# A nanobody against the amino-terminal surface of a transferase

The surface covered by this nanobody lies near the amino terminus of its target, a transferase. There, loops bring together isoleucines, a phenylalanine and a pair of histidines, beside a more polar stretch of serines and charged residues. Nothing described here was made or assayed: the structures and the effects on binding are all predictions.

Target sequence: MDIFIHHTAEISSEAKIGKGTKIWNDTQVREDCVIGKNCIIGKGVYIDKGVKIGDNCKIQNYACIYKGTNIGNGVFVGPHVVFANDKNPRAIKKSGQLKSESDWKIGQTKIKYGAAIGAGSIILPNVIIGKFSMIGAGSIVTKNVKDYATVFGNPAVERVVQKNKAKCRKK

Starting nanobody: EVQLVESGGGLVQAGESLRLSCAASGSSISKYNAGWYRQPPGKQREGVAAIFNNGVISYAESVKGRFAISKANAKNTVYLQMNSLRPEDTAVYYCKVSDFGIKYWGQGTQVTVSS

Co-folded model of the target and the binder:
Amino acid sequence: MDIFIHHTAEISSEAKIGKGTKIWNDTQVREDCVIGKNCIIGKGVYIDKGVKIGDNCKIQNYACIYKGTNIGNGVFVGPHVVFANDKNPRAIKKSGQLKSESDWKIGQTKIKYGAAIGAGSIILPNVIIGKFSMIGAGSIVTKNVKDYATVFGNPAVERVVQKNKAKCRKK
Amino acid sequence: EVQLVESGGGLVQAGESLRLSCAASGSSISKYNAGWYRQPPGKQREGVAAIFNNGVISYAESVKGRFAISKANAKNTVYLQMNSLRPEDTAVYYCKVSDFGIKYWGQGTQVTVSS
Repeated sequence: MDIFIHHTAEISSEAKIGKGTKIWNDTQVREDCVIGKNCIIGKGVYIDKGVKIGDNCKIQNYACIYKGTNIGNGVFVGPHVVFANDKNPRAIKKSGQLKSESDWKIGQTKIKYGAAIGAGSIILPNVIIGKFSMIGAGSIVTKNVKDYATVFGNPAVERVVQKNKAKCRKK
Repeated sequence: EVQLVESGGGLVQAGESLRLSCAASGSSISKYNAGWYRQPPGKQREGVAAIFNNGVISYAESVKGRFAISKANAKNTVYLQMNSLRPEDTAVYYCKVSDFGIKYWGQGTQVTVSS
């Protein structure tokens, strides 16, 4: 399948986009990004420099994927999800001058195979979201999420351990 | 630094064709995305066509099937073939080349389509 990129999208020449991927209106893809095959990237999505996104992902409208985020294969990212990358954000140094990129440390966040992140969720820096896990809509994820876990709320906590019939287990 | 000069505009009758050229100088545009925009009389500038550096091409719905964008890297030139022109295609046409955070625009060429 061919790549589709809406003519309003802003795609860096340094970005790599896999076969079959569709990128919709007003989406911005920064330099050194890698987006895998057969992804659907909605409108108004921001994909920051160096972000890696695997194959068969759905990234819904207006998701913000900041530097330091690594998304595996088969991941669903609901609309308006934000992957934060600065644990202690401030606009200015103690001097009152604007902080530069050298003035803070980028958090690292990994989203494993088949995870699903519900609409409007905020993923704090330095978390690992386990494979086939489910993040309920509007959740604030502050800690790692185990494989196959379902978490909700602010802060997101595990609610139900999946039983041995769930689609996520595939057995 | 890239400078862009559009040419090929003019007055034509509805149903006719025009080919716009956008000659780039200063640096190669081979790695840049390229596009055409237009500003109809009394309206805001709107996107018409884009060709991305990976070869992907996209058009505004109003011109799909009638216009064709191309980029000749050996000639450092972007083209817009405009077929089956309509009075509503009347506009100043602008060439753009870009990479994220960097944009270069031409000064525009007038296209006028009479009925």

Residues are numbered sequentially along each chain, not by an antibody scheme, and every mutation is in the nanobody. In the starting model, the second of its complementarity-determining regions (CDR2) lay across the target's Ile3 to His7 and reached Ile11 and Ser13. CDR1 hydrogen-bonded to the backbone of target Ile11, while CDR3 met target Glu10, Ser12, Ser13, Gln28 and Arg30. Each candidate was built from the best design so far and compared with it.

## 1. Positions 56 and 58

The first candidate combined p.Val56Leu and p.Ser58Thr in CDR2. Val56 had rested against target Ile3, Phe4 and Ile5, while Ser58 touched His6 and His7 and hydrogen-bonded to the backbone of Ile5 and His7.

The pair was expected to hurt binding badly and was discarded. No reliable complex emerged. Both mutations were conservative, but either could have disturbed a close fit.

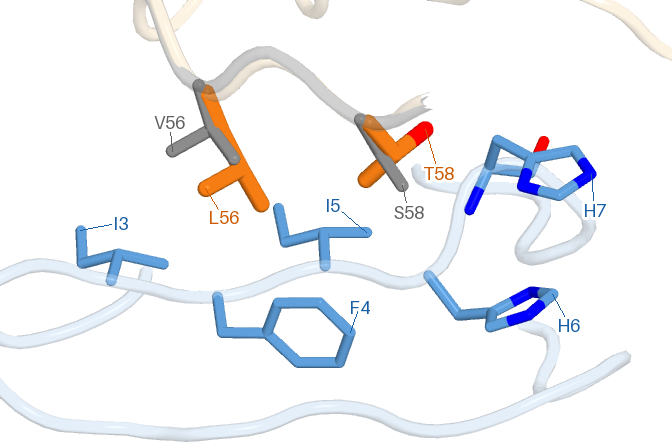
The p.Val56Leu and p.Ser58Thr variant overlaid on the earlier pose near target Ile3 to His7, with old side chains gray, new ones orange and target residues blue. Dashes in these pictures mark polar contacts in a single prediction; the text counts only contacts that most of the models share.

## 2. Position 59

The mutation p.Tyr59Thr replaced a CDR2 tyrosine that only grazed target His7.

This was expected to hurt, so Tyr59 stayed. The candidate could not be placed with confidence. So faint a contact hardly explained the loss, although the ring may have supported the nanobody's own structure.

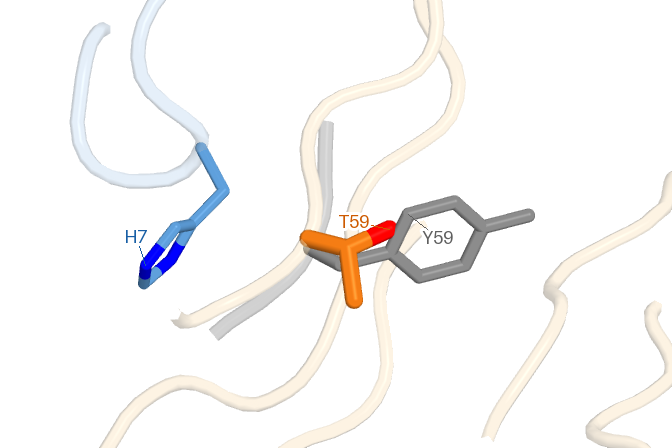
Close-up of p.Tyr59Thr with target His7.

## 3. Position 31

In CDR1, p.Lys31Gln removed a positive charge from a residue that just brushed target Ser13.

The change was expected to hurt severely and was dropped. The binding pose became uncertain. Direct contacts offered no explanation, though the charge might have mattered at longer range.

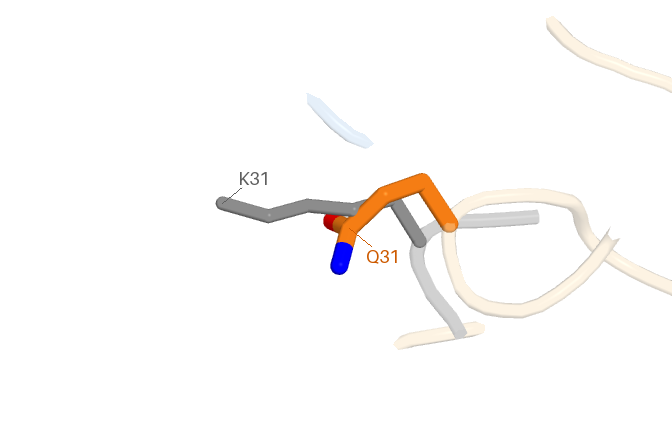
Close-up of p.Lys31Gln, with no target residue near enough to be drawn.

## 4. Position 33

Asn33 of CDR1 hydrogen-bonded to the backbone of target Ile11, and p.Asn33Arg put a long, charged side chain in its place.

Arginine was expected to hurt greatly and was rejected. The model settled on no convincing pose, perhaps because there was too little room so close to the target's main chain.

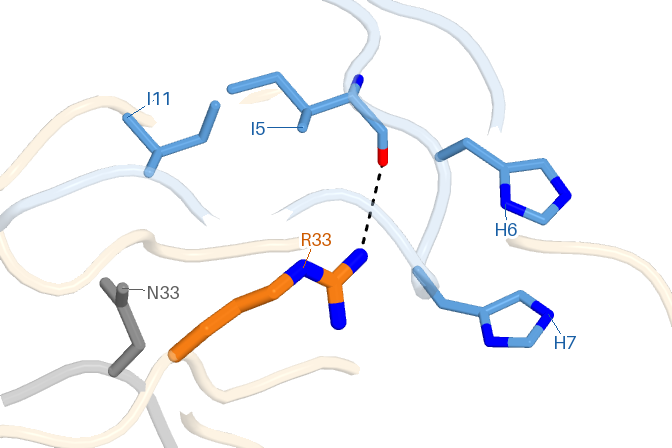
Close-up of p.Asn33Arg with target Ile5, His6, His7 and Ile11.

## 5. Positions 52 and 56

This candidate paired p.Phe52Val with p.Val56Met. The ring of Phe52 had lain against target Ile5, His7 and Ile11, adjoining the patch from Ile3 to Ile5 covered by Val56.

Together they were expected to hurt considerably, and neither was kept. No dependable pose was found. Shrinking one hydrophobic side chain and lengthening the other probably spoiled the fit, but their effects could not be separated.

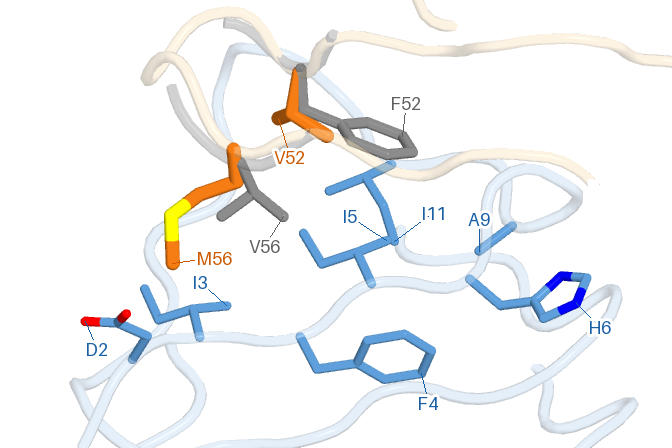
The p.Phe52Val and p.Val56Met variant overlaid on the earlier pose near target Ile3, Phe4, Ile5 and Ile11.

## 6. Positions 52 and 58

Here p.Phe52Tyr added a hydroxyl to the ring facing target Ile5, His7 and Ile11, and p.Ser58Pro replaced the serine bonded to the backbone of Ile5 and His7.

The combination was expected to hurt badly and was set aside. Its placement was unreliable. Burying a hydroxyl among isoleucines can be costly, and proline can distort a strand, so either might have been responsible.

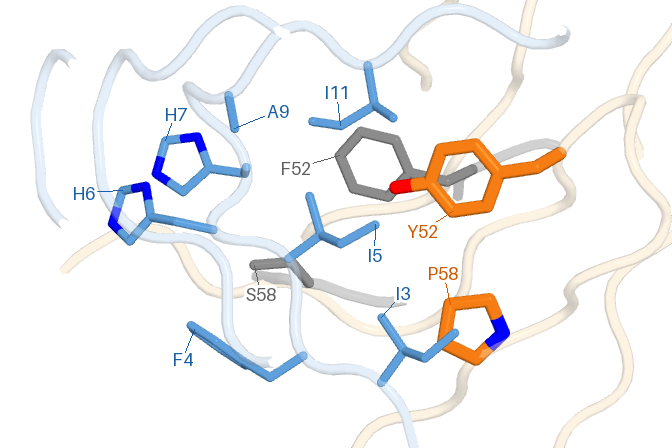
Close-up of p.Phe52Tyr and p.Ser58Pro with target Ile5, His6, His7 and Ile11.

## 7. Positions 56 and 100

The mutation p.Val56Thr introduced a polar group beside target Ile3, Phe4 and Ile5. It came with p.Phe100Leu in CDR3, where the ring had leaned on target Ser12, Gln28 and Arg30.

This candidate was expected to hurt substantially and went no further. It gave no trustworthy complex. Threonine may have suited the hydrophobic patch poorly, but leucine's share in the loss was unknown.

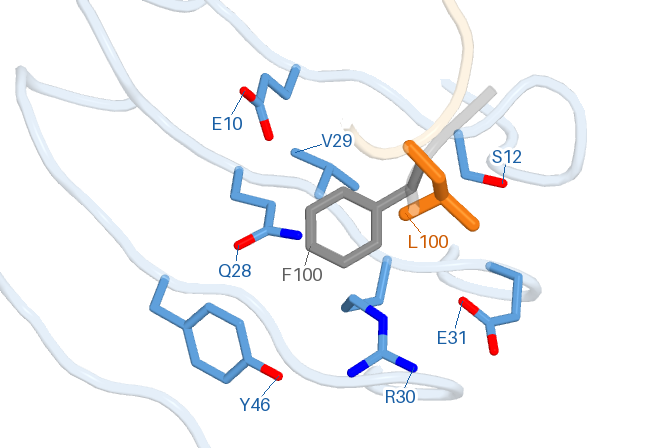
Close-up of p.Phe100Leu with target Glu10, Ser12, Gln28 and Arg30.

## 8. Position 100

On its own, p.Phe100Arg exchanged the ring touching target Ser12, Gln28 and Arg30 for a flexible cation.

The exchange was expected to hurt, and the starting nanobody remained the best design so far. Arg100 formed a salt bridge with target Glu14 and lay against Glu31, leaving the old site. Nanobody Val56 also lost contact with target Phe4, and nanobody Asp99 no longer pressed against Ser13. An exposed ion pair apparently did not repay the lost packing.

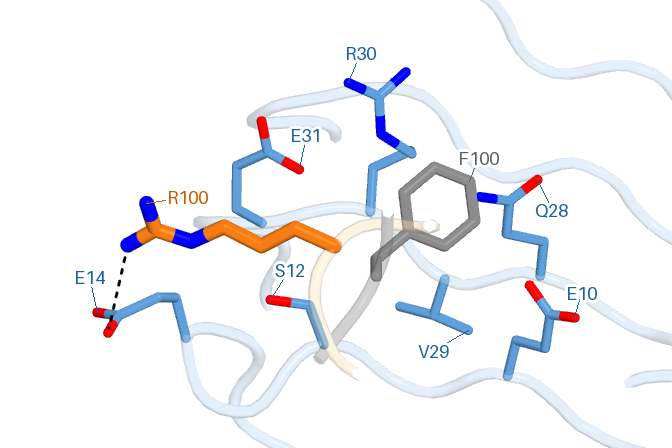
Close-up of p.Phe100Arg with target Ser12, Glu14, Gln28, Arg30 and Glu31.

## 9. Position 58

With p.Ser58Trp, a large indole replaced the serine that touched target His6 and His7 and bonded to the backbone of Ile5 and His7.

Tryptophan was expected to help, and this candidate became the best design so far. Trp58 gave up those hydrogen bonds but packed against target Phe4 and His7. Tyr37, in the nanobody framework, now also touched His7 and hydrogen-bonded to it. Broader aromatic contact and the new partner for the histidine probably outweighed what was lost.

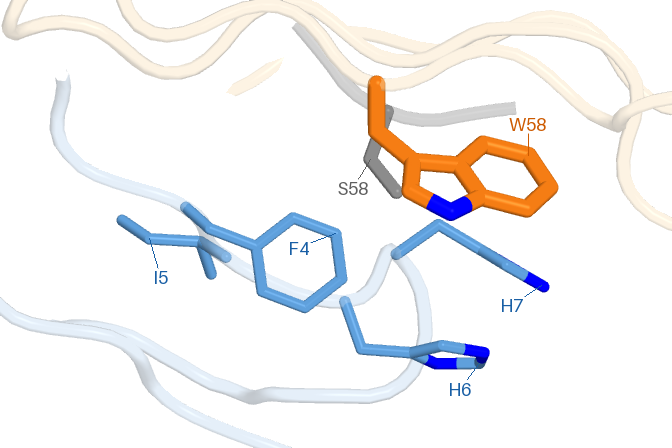
Close-up of p.Ser58Trp with target Phe4, Ile5, His6 and His7.

## 10. Position 100

In the design carrying Trp58, p.Phe100Val substituted a compact, branched side chain for the ring on target Ser12, Gln28 and Arg30.

Valine was expected to help greatly and was carried forward. It kept the contacts with Ser12 and Gln28, left Arg30 and gained Glu10. A short side chain may have let CDR3 sit more snugly than either phenylalanine or arginine allowed.

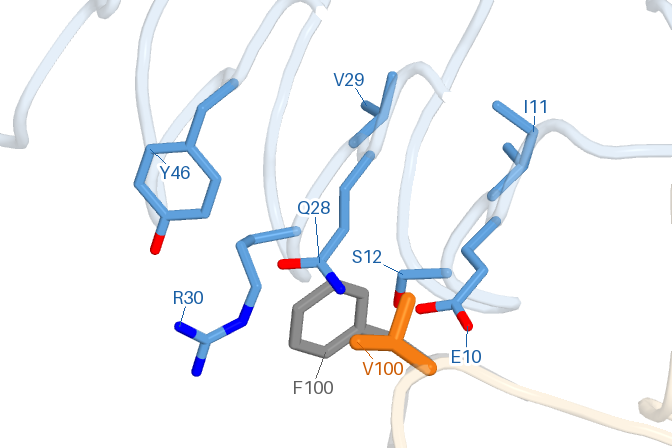
Close-up of p.Phe100Val with target Glu10, Ser12, Gln28 and Arg30.

## 11. Positions 33 and 52

The next candidate joined p.Asn33Ile to p.Phe52Met. Asn33 had bonded to the backbone of target Ile11, and Phe52 in this design packed against Ile5 and Ile11.

These mutations were expected to hurt heavily, and both were abandoned. No well-defined pose resulted. Isoleucine offered no polar group to the backbone and methionine lacked the rigid ring, but neither could be blamed alone.

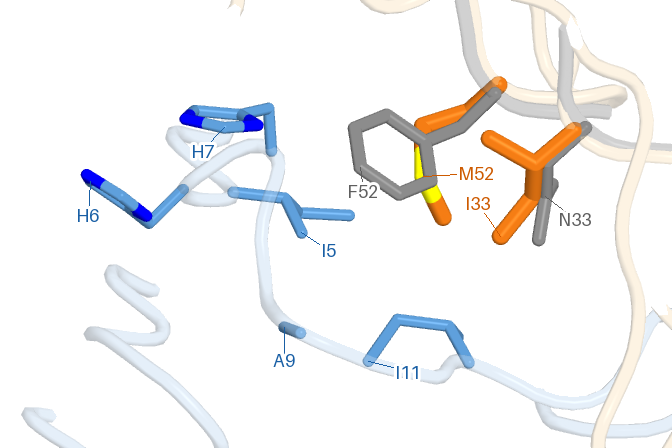
The p.Asn33Ile and p.Phe52Met variant overlaid on the earlier pose near target Ile5, His7 and Ile11.

## 12. Position 31

The mutation p.Lys31Arg preserved the charge on the residue skimming target Ser13.

It was expected to make little difference, and lysine was retained. Arg31 formed a salt bridge with target Glu14, evidently to no net advantage. Together with the glutamine result, this suggested that a positive charge mattered here more than which residue supplied it.

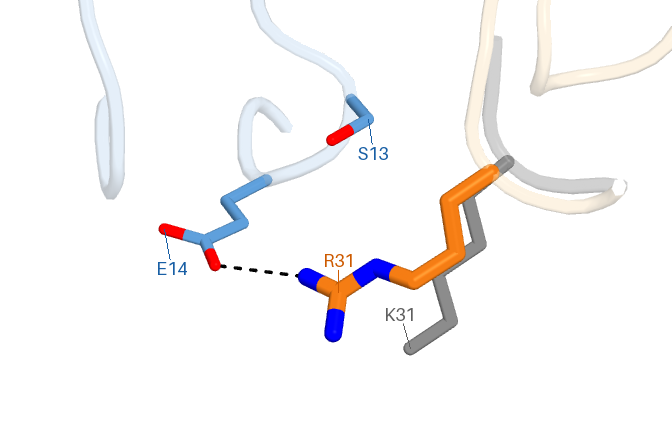
Close-up of p.Lys31Arg with target Ser13 and Glu14.

## 13. Position 50

Ala50 of CDR2 sat against target His7, and p.Ala50Leu enlarged it.

The added bulk was expected to hurt sharply, so alanine stayed. Leu50 still touched His7, but nanobody Tyr37 lost both its hydrogen bond and its packing with that residue. Leucine probably intruded on the space that let the histidine reach the framework.

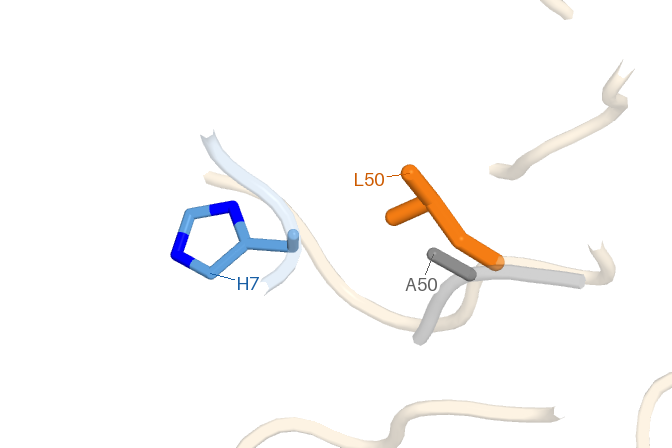
Close-up of p.Ala50Leu with target His7.

## 14. Position 52

With p.Phe52Thr, a small polar residue replaced the ring covering target Ile5 and Ile11.

Threonine was expected to hurt a great deal and was not adopted. It made only a glancing contact with Ile5, which likely left the hydrophobic patch poorly covered.

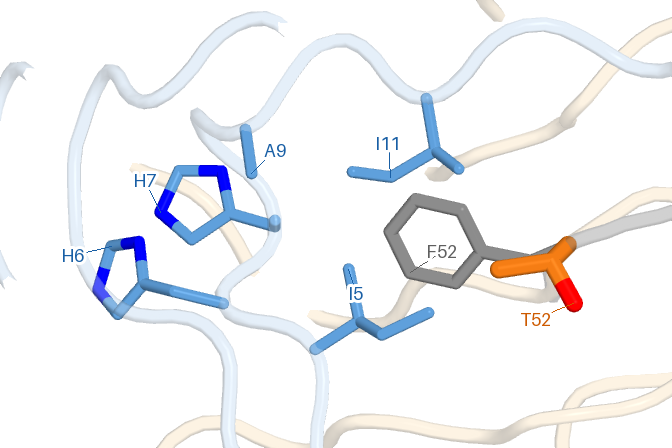
Close-up of p.Phe52Thr with target Ile5, His7 and Ile11.

## 15. Positions 33 and 53

This candidate combined p.Asn33Ser and p.Asn53Thr. Asn33 bonded to the backbone of target Ile11, while Asn53 in CDR2 rested on Ser13 and, in this design, bonded to its backbone.

The pair was expected to help and joined Trp58 and Val100 in the best design so far. Ser33 scarcely reached Ile11 and Thr53 still packed against Ser13, with both hydrogen bonds gone. The contacts did not explain the gain. Shorter side chains may have eased the fit, but neither mutation was tested alone.

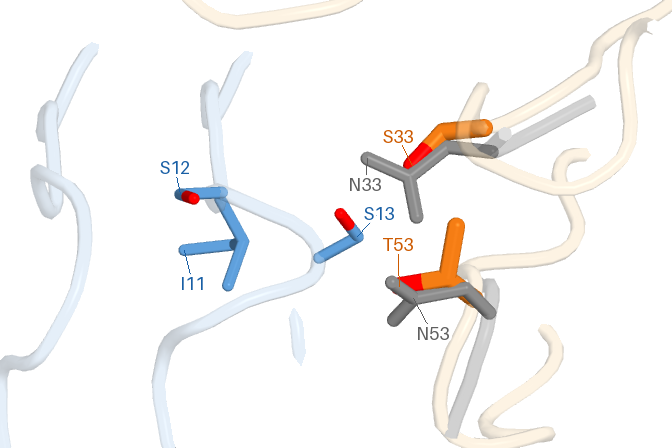
Close-up of p.Asn33Ser and p.Asn53Thr with target Ile11, Ser12 and Ser13.

## 16. Positions 33 and 100

Next, p.Ser33Met lengthened the residue just within reach of target Ile11, and p.Val100His replaced the valine seated on Glu10, Ser12 and Gln28.

The result was expected to hurt markedly, and neither mutation was retained. Met33 only brushed target His7, while His100 left valine's site and hydrogen-bonded to Glu31. Nanobody Ser98 gained a hydrogen bond to target Glu10, but the backbone of nanobody Gly101 lost its bond to that residue. One or both larger side chains seemed to have shifted CDR3.

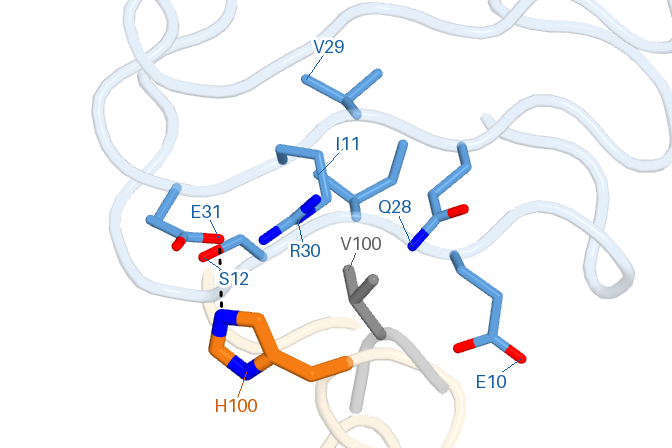
Close-up of p.Val100His with target Glu10, Ser12, Gln28 and Glu31.

## 17. Position 52

The mutation p.Phe52Ile kept a hydrophobic residue where the ring now touched target Ile5, His7 and Ile11.

Isoleucine was expected to hurt severely and was rejected. It reached Ile5 and Ile11 but not His7, which also lost contact with nanobody Ala50. New links, a salt bridge from nanobody Lys31 to target Glu14 and a hydrogen bond from nanobody Thr53 to the Ile11 backbone, apparently could not compensate for looser packing around His7.

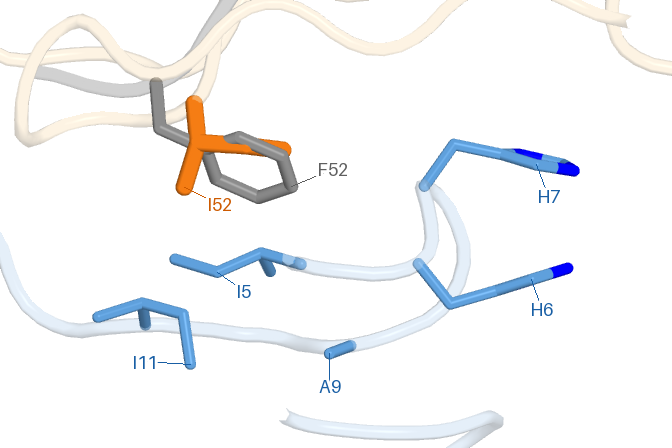
Close-up of p.Phe52Ile with target Ile5, His7 and Ile11.

## 18. Position 52

In p.Phe52Leu, a differently branched aliphatic residue replaced the same ring on target Ile5, His7 and Ile11.

Leucine was expected to hurt badly, so phenylalanine remained. No credible pose was obtained. With the threonine and isoleucine results, this suggested that the site needed the size and flat shape of the ring as well as its hydrophobicity.

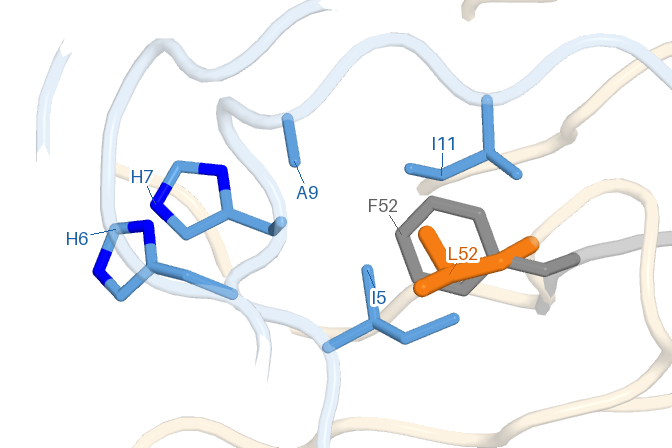
The p.Phe52Leu variant overlaid on the earlier pose near target Ile5, His7 and Ile11.

## The resulting design

The best design overall was candidate 15, carrying p.Asn33Ser, p.Asn53Thr, p.Ser58Trp and p.Phe100Val. It was predicted to bind far better than the starting nanobody, and its interface was modelled with confidence.

Final nanobody: EVQLVESGGGLVQAGESLRLSCAASGSSISKYSAGWYRQPPGKQREGVAAIFTNGVIWYAESVKGRFAISKANAKNTVYLQMNSLRPEDTAVYYCKVSDVGIKYWGQGTQVTVSS

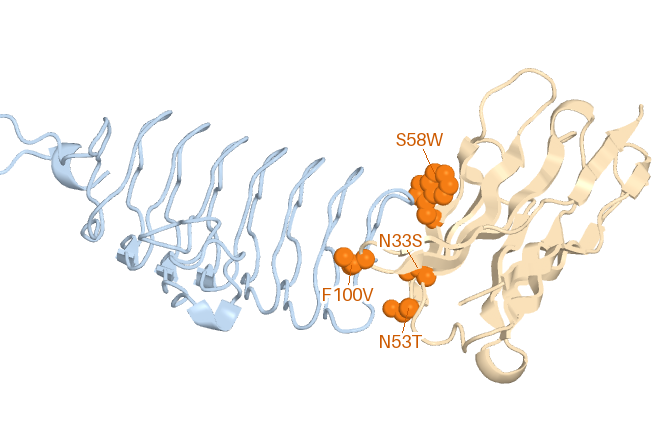
The whole final complex, with the target pale blue, the nanobody pale orange and the side chains that differ from the start as orange spheres.

## What the predictions favored

The predictions favored close packing around target His7 and its hydrophobic neighbors. Nanobody Phe52 spanned Ile5, His7 and Ile11, and every candidate that replaced it fared much worse. Trp58 covered Phe4 and His7, while a small Ala50 appeared to leave room for Tyr37 to hydrogen-bond to the histidine. Val56 covered target Ile3 and Ile5, although its alternatives were tested only alongside other mutations.

On the polar side, compact residues were favored: nanobody Val100 against target Glu10, Ser12 and Gln28, with the Gly101 backbone bonded to Glu10, and Ser33 and Thr53, as a pair, near target Ile11 and Ser13. At the margins, the models preferred keeping nanobody Tyr59 and a positive charge at position 31.

The predictions argued against removing the ring at nanobody position 52, adding bulk at 50, or placing long side chains at 33 and 100. They also discouraged trading packing for peripheral polar contacts, since no candidate that gained a salt bridge to target Glu14 was expected to bind better.